A proline on a short loop between two strands is the landmark of this site, and four VL side chains gathered around it in the starting antibody Fv. The target is a bacterial ATP-dependent zinc protease, or possibly one domain of it. All structures and binding effects here are model predictions, and experiments might show otherwise.

Target: MKTGRTGKRREPLVVGWREWVGLPDLGIERIKAKMDTGARTSALHVEGLQFKEVSGLTIVSFRVLPIQRRKQPQISCEARLLDRRTIKSSSGHAALRPIIRTSLKLGPEILEIELSLVSRDQMGFRLLIGRQAMHRPFLVDPTRSYQLA

Starting Fv: VH: DVQLQESGPSLVKPSQTLSLTCSVTGDSIIIFQWSWIRKFPGNRLEYMGYVRSRDYTNYNPSLKSRISITRDTSKNQYYLDLNSVTTEDTATYYCANLIKAYWGQGTLVTVSA VL: DIVLTQSPATLSVTPGNSVSLSCRASQSVYSYLHWYQQKSHESPRLLIKAASKLMSGIPSRFSGSGSGTDFTLSINSVETEDFGMYFCQQWLTWPTTFGGGTKLEIK

A model of the two together, with the target as the first chain:
């Protein structure tokens, strides 16, 4: 069933199975993302993953290649480590992954999400958006792409 | 609980530099975008710019090279410097994180001879 | 820059009545529009994001509608705590810009 019986709210934002999104806290204005209903936790492909302690916080440093199949540009990023969790991928393989909390710009929505960092990406997308991030604010249309402005 | 608090002079003379401090408690400024926004006497709001991790900044083109936003992560503070002020820079200045919807209380700065 | 024009500039209302505040953009901002409330001597508070999404903790008497260039903030049965300034903000393009505001005051 669609979400269409809220009675007091506009319809949820409809998104395609893939979208251009932003990760503003990481300095990434535009990156292609797949809506991955097979996973709870979102995942970002990163390179050069490093950890350091600063003022009592664990800071994760890494690079993101926001354009698929290209080595440039490379965006240097920092984020606060939230946790490390065992995450099962949609293929069923489990791995221990660093988790950060960051902002996601998804069309006109800006959301706080949890994002696992993956050093290897075999899917062709740098960013996978899991069910946790998709809850409440929108519906995924699996037959359409790039529905956001 | 996150709090942002502006501090600095309430009166600045024309041609001087307006300098303000935002002190942040309850969250670290090491990451995220930390902004300055001002409200003019006629209630017009202007987004001035931000600083983020690795000291990257982005400024409103209307302020051109007059503006500088910096931070001191050891003090968990970030700063506004606005050069060569005129009476038209009289406004209430807010520090903010718009993505997280954090706002300071604002501080009125009057530019007057 | 995208210009946001709010009307009316001042709206006088008796508590209990309903009101609508308008924000018009100089070009389409799709649904990239936020609404803020600012009471006297307070900082702005985000009421509605993405044109229509009510923020947690905001009373259900507030609602937002519209897309493209024409947006409306509606308040059903205005309460005395609702008086103050209301601003819209577009964040489709840099720099983000704000409307000139609507003052909601007691009649």
């Amino acid at each position: 069933m669609k979400t269409g019986r809220t009675g007091k709210r506009r319809e949820p934002l409809v998104v395609g199975w893939r979208e251009w999104v932003g990760l503003p806290d990481l300095g990434i204005e535009r990156i292609k993302a797949k809506m991955d209903t097979g996973a709870r936790t979102s995942a970002l492909h990163v390179e050069g993953l490093q950890f350091k302690e600063v003022s009592g916080l664990t800071i994760v440093s890494f690079r993101v290649l926001p354009i698929q199949r290209r080595k440039q540009p490379q965006i240097s990023c920092e984020a606060r480590l939230l946790d490390r969790r065992t995450i099962k991928s949609s293929s069923g393989h489990a791995a221990l992954r660093p988790i950060i909390r960051t902002s996601l710009k998804l069309g006109p929505e800006i959301l706080e999400i949890e994002l696992s960092l993956v050093s290897r990406d075999q899917m062709g997308f740098r960013l996978l958006i899991g069910r946790q991030a998709m809850h409440r604010p929108f519906l995924v249309d699996p037959t359409r792409s790039y529905q956001l402005a | 609980d996150v709090q942002l608090q502006e501090s600095g002079p309430s009166l600045v003379k024309p041609s001087q530099t307006l300098s303000l401090t935002c002190s942040v408690t309850g969250d670290s400024i090491i990451i995220f975008q930390w902004s300055w926004i001002r409200k003019f006497p006629g209630n017009r709001l202007e987004y001035m710019g931000y600083v983020r991790s690795r000291d990257y900044t982005n400024y409103n083109p209307s302020l051109k090279s007059r503006i500088s936003i910096t931070r001191d992560t050891s003090k968990n503070q970030y700063y506004l410097d606005l050069n060569s002020v005129t009476t038209e820079d009289t406004a209430t200045y807010y520090c903010a994180n718009l993505i997280k919807a954090y706002w300071g209380q604002g501080t009125l700065v009057t530019v007057s001879a | 820059d995208i210009v946001l024009t709010q009307s009316p500039a001042t709206l006088s209302v008796t508590p209990g009545n309903s009101v609508s505040l308008s924000c018009r953009a100089s070009q389409s901002v799709y649904s990239y529009l936020h609404w803020y409330q600012q009471k006297s001597h307070e900082s702005p508070r985000l009421l509605i994001k993405a044109a229509s999404k009510l923020m947690s903790g905001i009373p259900s008497r507030f609602s937002g509608s519209g897309s493209g260039t024409d947006f409306t903030l509606s308040i059903n049965s205005v309460e005395t705590e609702d008086f103050g300034m209301y601003f819209c903000q577009q964040w489709l393009t840099w720099p983000t810009t704000f409307g000139g505001g609507t003052k909601l005051e007691i009649k």

Numbering runs sequentially along each chain, and antibody residues carry a VH or VL label. VL covered that proline, target Pro108, and its neighbours, while VH lay across the helical Pro24 and Asp25 and the strands bearing Val54, Ile59 and Glu78.

## Step 1: VL Tyr32

The first edit was VL tyrosine 32 to tryptophan, in CDR-L1, where the tyrosine rested against target Lys105, Gly107 and Pro108. The predicted outcome was a loss of affinity, so the starting design remained the current lead. No reliable pose emerged; perhaps the larger indole fitted this loop poorly.

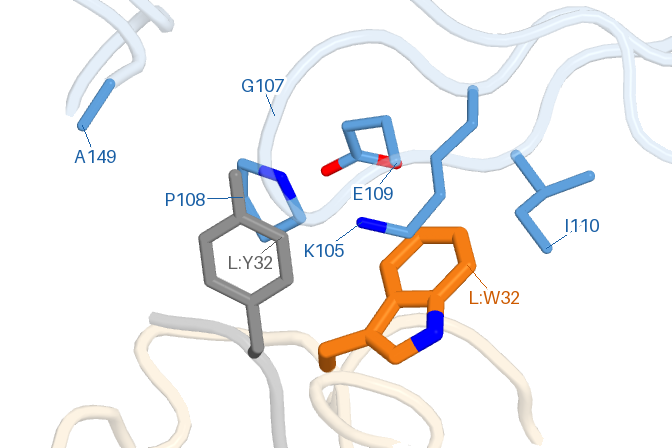
VL tyrosine 32 to tryptophan, with the old side chain gray, the new one orange, and target residues including Lys105, Gly107 and Pro108 blue. Here and below, any dashes link polar atoms that lie close in one sampled model; the text goes by what most predictions agree on, which may be fewer bonds.

## Step 2: VL Ala50

VL alanine 50 to arginine changed a CDR-L2 residue lying against target Pro108. The short version: likely much worse binding. The variant could not be placed with confidence, and I suspect a spot that suited a methyl group had no room for arginine.

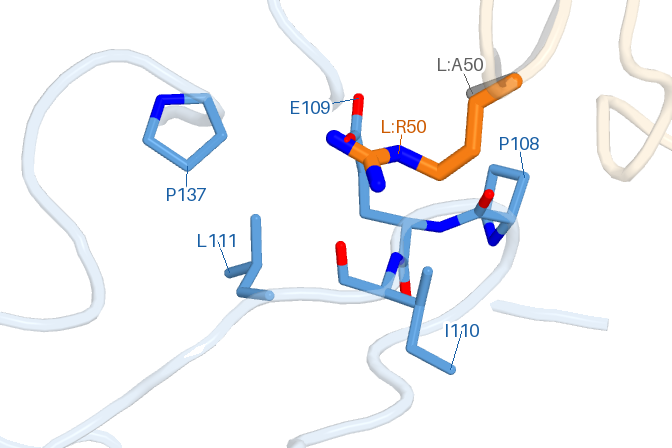
VL alanine 50 to arginine, laid onto the earlier pose beside target Pro108, Glu109 and Ile110.

## Step 3: VH Asn58

Next came VH asparagine 58 to arginine, at a CDR-H2 position with no lasting target contact. Probably, this edit left the antibody binding more tightly, and the variant became the current lead. The arginine formed a salt bridge with target Glu29, a loop carboxylate presumably beyond asparagine's reach. Elsewhere, VL Lys53 gained a salt bridge to target Glu109.

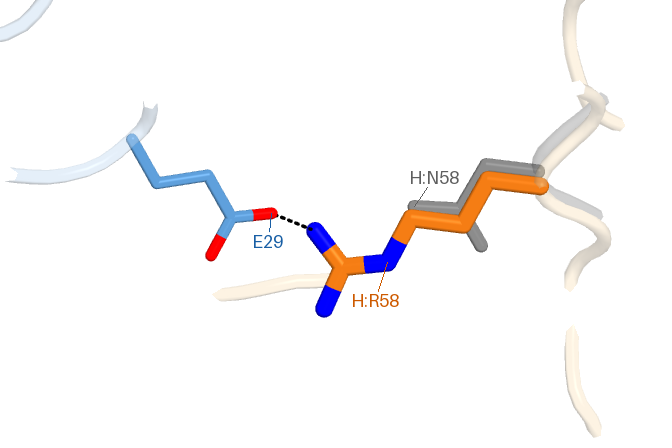
VH asparagine 58 to arginine, with target Glu29.

## Step 4: VL Ser31

VL serine 31 to proline replaced a CDR-L1 contact with target Pro108. Its predicted effect was to weaken binding sharply. There was no trustworthy pose to inspect, but proline restricts the backbone and removes an amide hydrogen, either of which could have distorted CDR-L1.

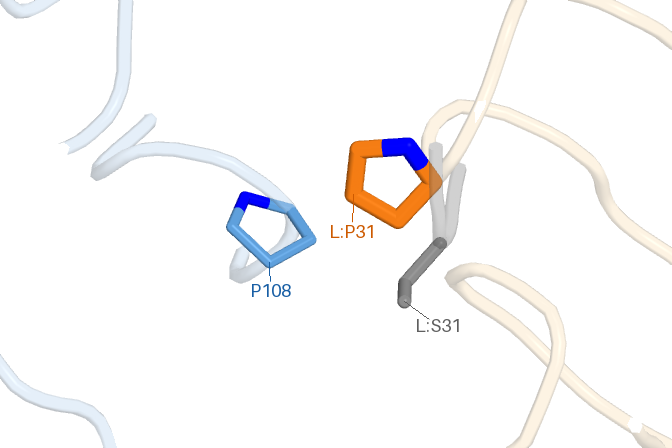
VL serine 31 to proline, beside target Pro108.

## Step 5: VL Tyr32

The edit was VL tyrosine 32 to phenylalanine. In the current lead, the tyrosine kept its original packing and also hydrogen-bonded to the backbone of target Gly107 and Ala149. The change seemed to hurt modelled binding badly, leaving no dependable pose. Only the hydroxyl had been removed, which suggests those hydrogen bonds mattered; tryptophan had lacked that group too.

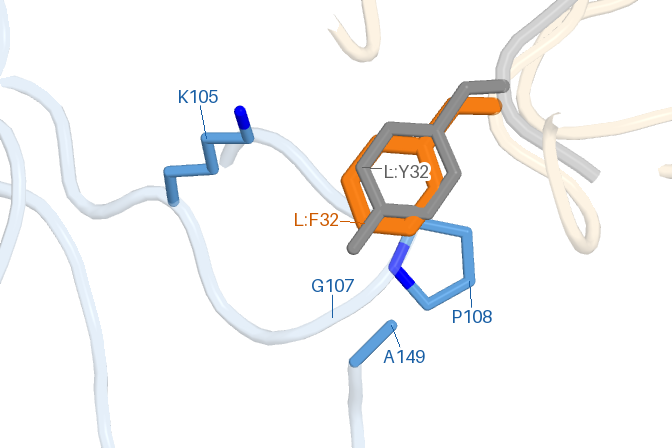
VL tyrosine 32 to phenylalanine, among target Lys105, Gly107, Pro108 and Ala149.

## Step 6: VH Arg52

VH arginine 52 to glutamine shortened and neutralised a CDR-H2 side chain that leaned on target Gly27. The predicted outcome was a large loss of affinity. The binding geometry became uncertain. With target Asp25 and Glu29 flanking that glycine, positive charge may have been useful even without a salt bridge.

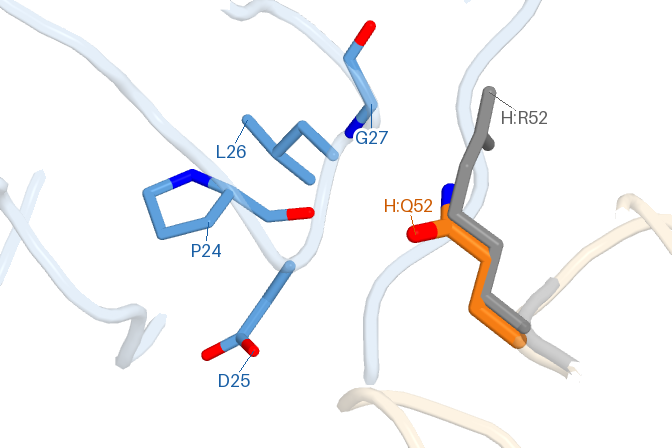
VH arginine 52 to glutamine, overlaid on the earlier pose near target Pro24 through Gly27.

## Step 7: VH Ser53

Next door, VH serine 53 to lysine replaced a residue that only grazed target Asp25 and Glu78. In short, binding was likely much worse. No convincing pose was found. Two nearby carboxylates might have welcomed a lysine, so its bulk may have outweighed its charge.

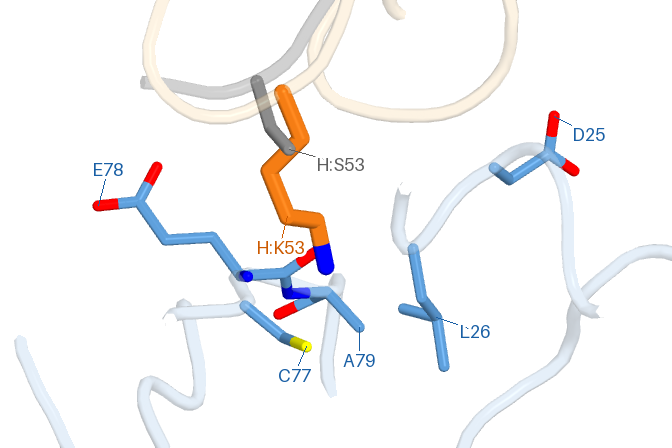
VH serine 53 to lysine, laid onto the earlier pose near target Asp25 and Glu78.

## Step 8: VH Phe32

VH phenylalanine 32 to glycine removed a CDR-H1 ring that sat against target Asp25. This probably tightened binding, and the edit joined VH Arg58 in the current lead. Glycine scarcely reached the aspartate, VH Lys100 lost its salt bridge to target Glu112, and VL Trp91 lost its packing against target Pro108. These contacts do not explain the gain. Possibly the carboxylate was better solvated, or the loop benefited from glycine's backbone freedom.

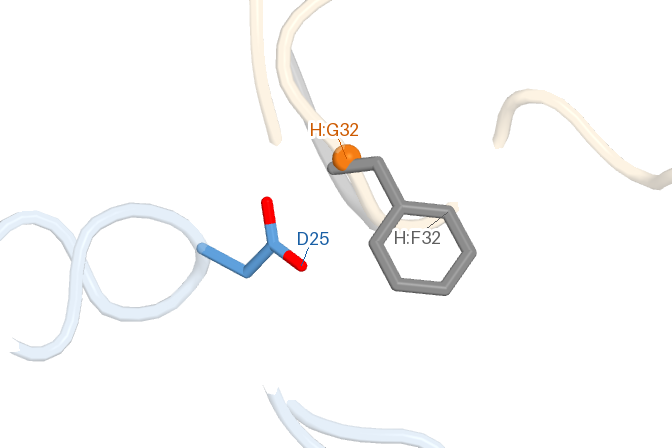
VH phenylalanine 32 to glycine, beside target Asp25.

## Step 9: VH Gln33

VH glutamine 33 to arginine altered a CDR-H1 residue that touched target Pro24 and hydrogen-bonded to its backbone. What this did to predicted binding was weaken it. Arginine kept both interactions and added a salt bridge to target Glu29, but VH Arg58 lost its own bridge there. The two arginines apparently competed for one carboxylate.

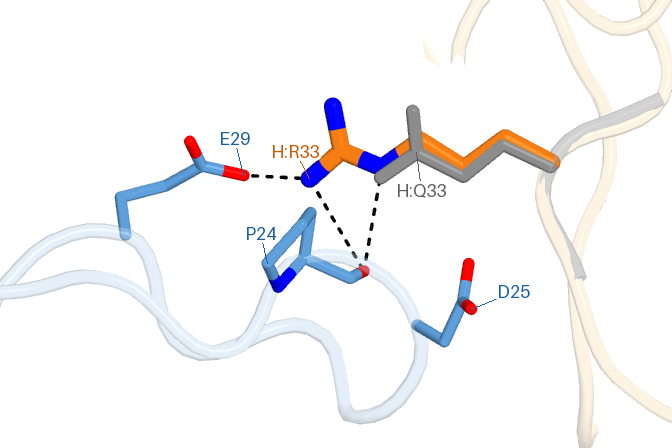
VH glutamine 33 to arginine, with target Pro24, Asp25 and Glu29.

## Step 10: VH Ile99

In CDR-H3, VH isoleucine 99 to arginine replaced another side chain nestled against target Pro24. It seemed to do serious harm to computed binding. The variant had no credible pose, plausibly because a long, charged group was a poor partner for proline's nonpolar ring.

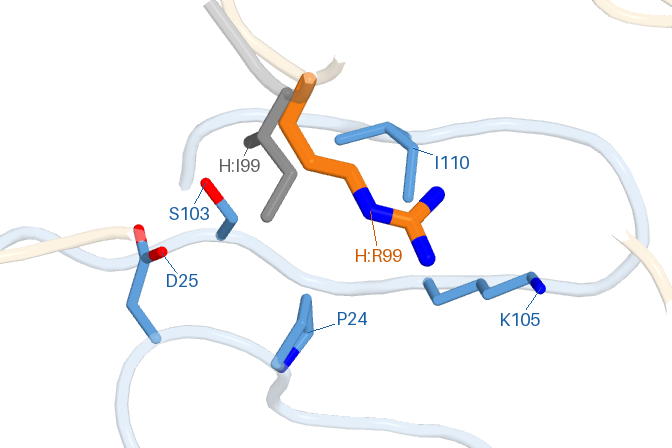
VH isoleucine 99 to arginine, overlaid on the earlier pose near target Pro24, Lys105 and Ile110.

## Step 11: VL Leu92

VL leucine 92 to proline changed a CDR-L3 residue with no consistent target contact. The prediction was a steep loss of affinity. No pose could be trusted, and lost side-chain contacts offer no explanation. Proline may have bent the loop and displaced the neighbouring VL Trp91.

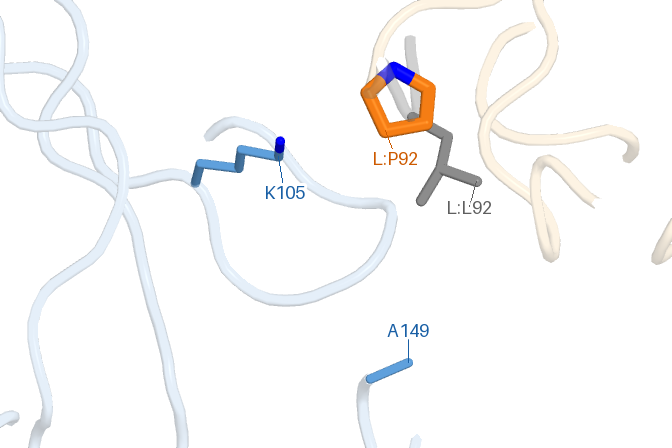
VL leucine 92 to proline, with target Lys105 and Ala149.

## Step 12: VH Ser53

VH serine 53 to glycine removed the small side chain that brushed target Asp25 and Glu78. The short version: likely far worse binding. The pose shifted, glycine retained only a faint contact with Glu78, and VH Arg52 gained a hydrogen bond to the backbone of target Ser76. Given the lysine result, serine may have been small enough to fit while steadying CDR-H2 better than glycine.

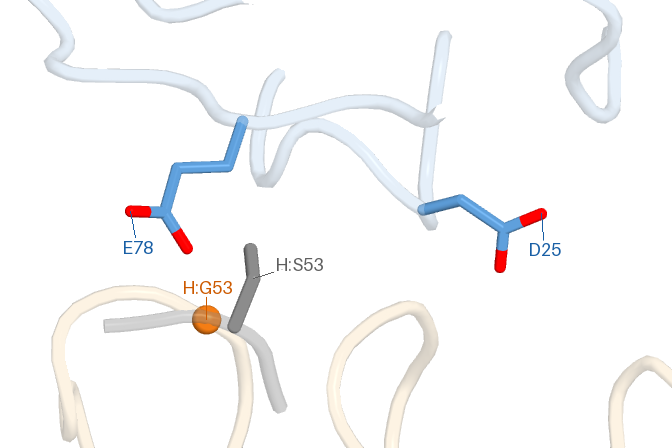
VH serine 53 to glycine, near target Asp25 and Glu78.

## Step 13: VL Tyr30

VL tyrosine 30 to methionine exchanged a CDR-L1 ring that lay against target Ala149. Probably, the edit left the antibody binding much less tightly. Methionine made no persistent target contact, suggesting that a flexible chain could not replace the ring's broad, rigid surface.

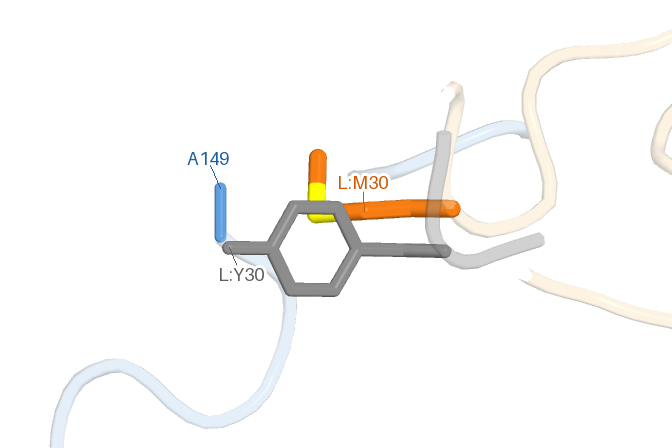
VL tyrosine 30 to methionine, beside target Ala149.

## Step 14: VH Gly32

VH glycine 32 to asparagine restored a side chain where glycine just skimmed target Asp25. The computed effect was to weaken binding greatly, and no firm pose remained. Size alone seems an unlikely cause, since phenylalanine had been accommodated. Glycine may have allowed a loop conformation that neither side chain favoured.

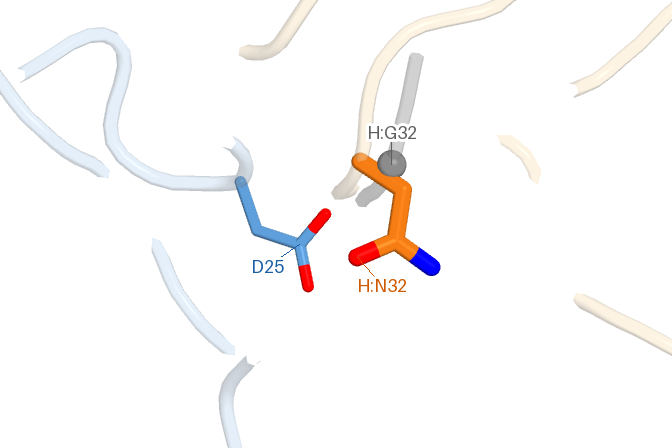
VH glycine 32 to asparagine, with target Asp25.

## Step 15: VL Trp91

VL tryptophan 91 to tyrosine changed a CDR-L3 ring that, in the current lead, rested on target Ile110. The edit seemed to help predicted binding and was kept. Tyrosine packed against both Ile110 and Pro108 and hydrogen-bonded to the Pro108 backbone, while its own backbone bonded to target Lys105. The slimmer, hydroxyl-bearing ring apparently fitted well enough to offset a new close approach between two positive charges, VL Lys49 and target Arg136.

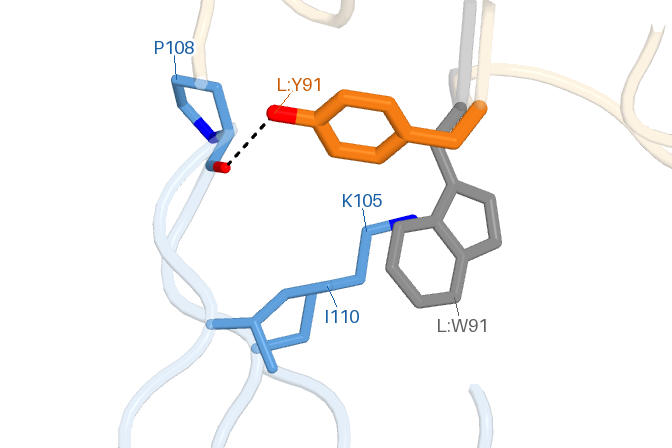
VL tryptophan 91 to tyrosine, among target Lys105, Pro108 and Ile110.

## The resulting design

The best design carried three edits: VH asparagine 58 to arginine, VH phenylalanine 32 to glycine, and VL tryptophan 91 to tyrosine. It was predicted to bind far better than the starting Fv, with a confidently modelled interface.

Final Fv: VH: DVQLQESGPSLVKPSQTLSLTCSVTGDSIIIGQWSWIRKFPGNRLEYMGYVRSRDYTRYNPSLKSRISITRDTSKNQYYLDLNSVTTEDTATYYCANLIKAYWGQGTLVTVSA VL: DIVLTQSPATLSVTPGNSVSLSCRASQSVYSYLHWYQQKSHESPRLLIKAASKLMSGIPSRFSGSGSGTDFTLSINSVETEDFGMYFCQQYLTWPTTFGGGTKLEIK

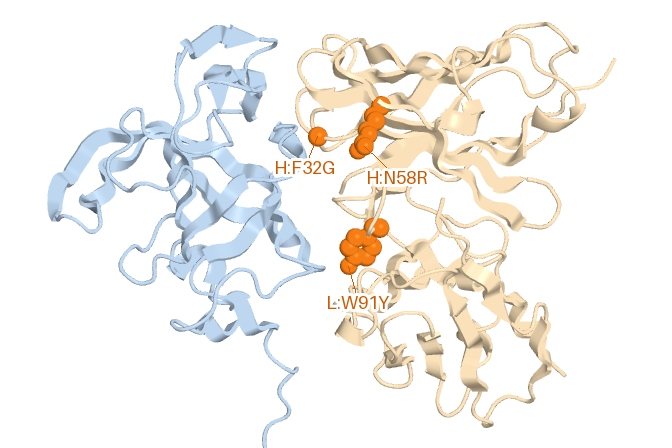
The final complex, with the target pale blue, the antibody pale orange, and side chains that differ from the start as orange spheres.

## What this target wants

Around target Pro108, the predictions favoured compact residues at VL Ser31 and VL Ala50, and tyrosines at VL positions 32 and 91 that combined packing with hydrogen bonds to the target backbone. VL Tyr30 supplied a ring against target Ala149, and VL Lys53 paired with target Glu109.

On the VH side, they favoured nonpolar VH Ile99 and neutral, hydrogen-bonding VH Gln33 at target Pro24, with VH Arg58 as the sole partner for target Glu29. VH Gly32, VH Arg52 and VH Ser53 each outperformed the alternatives tried. VH Ile30, VH Ile31 and VH Arg54 covered the target strands, though no edit tested them.

The predictions argued against prolines at VL positions 31 and 92, long charged side chains in place of small or nonpolar contacts, and a second arginine competing for an already paired carboxylate.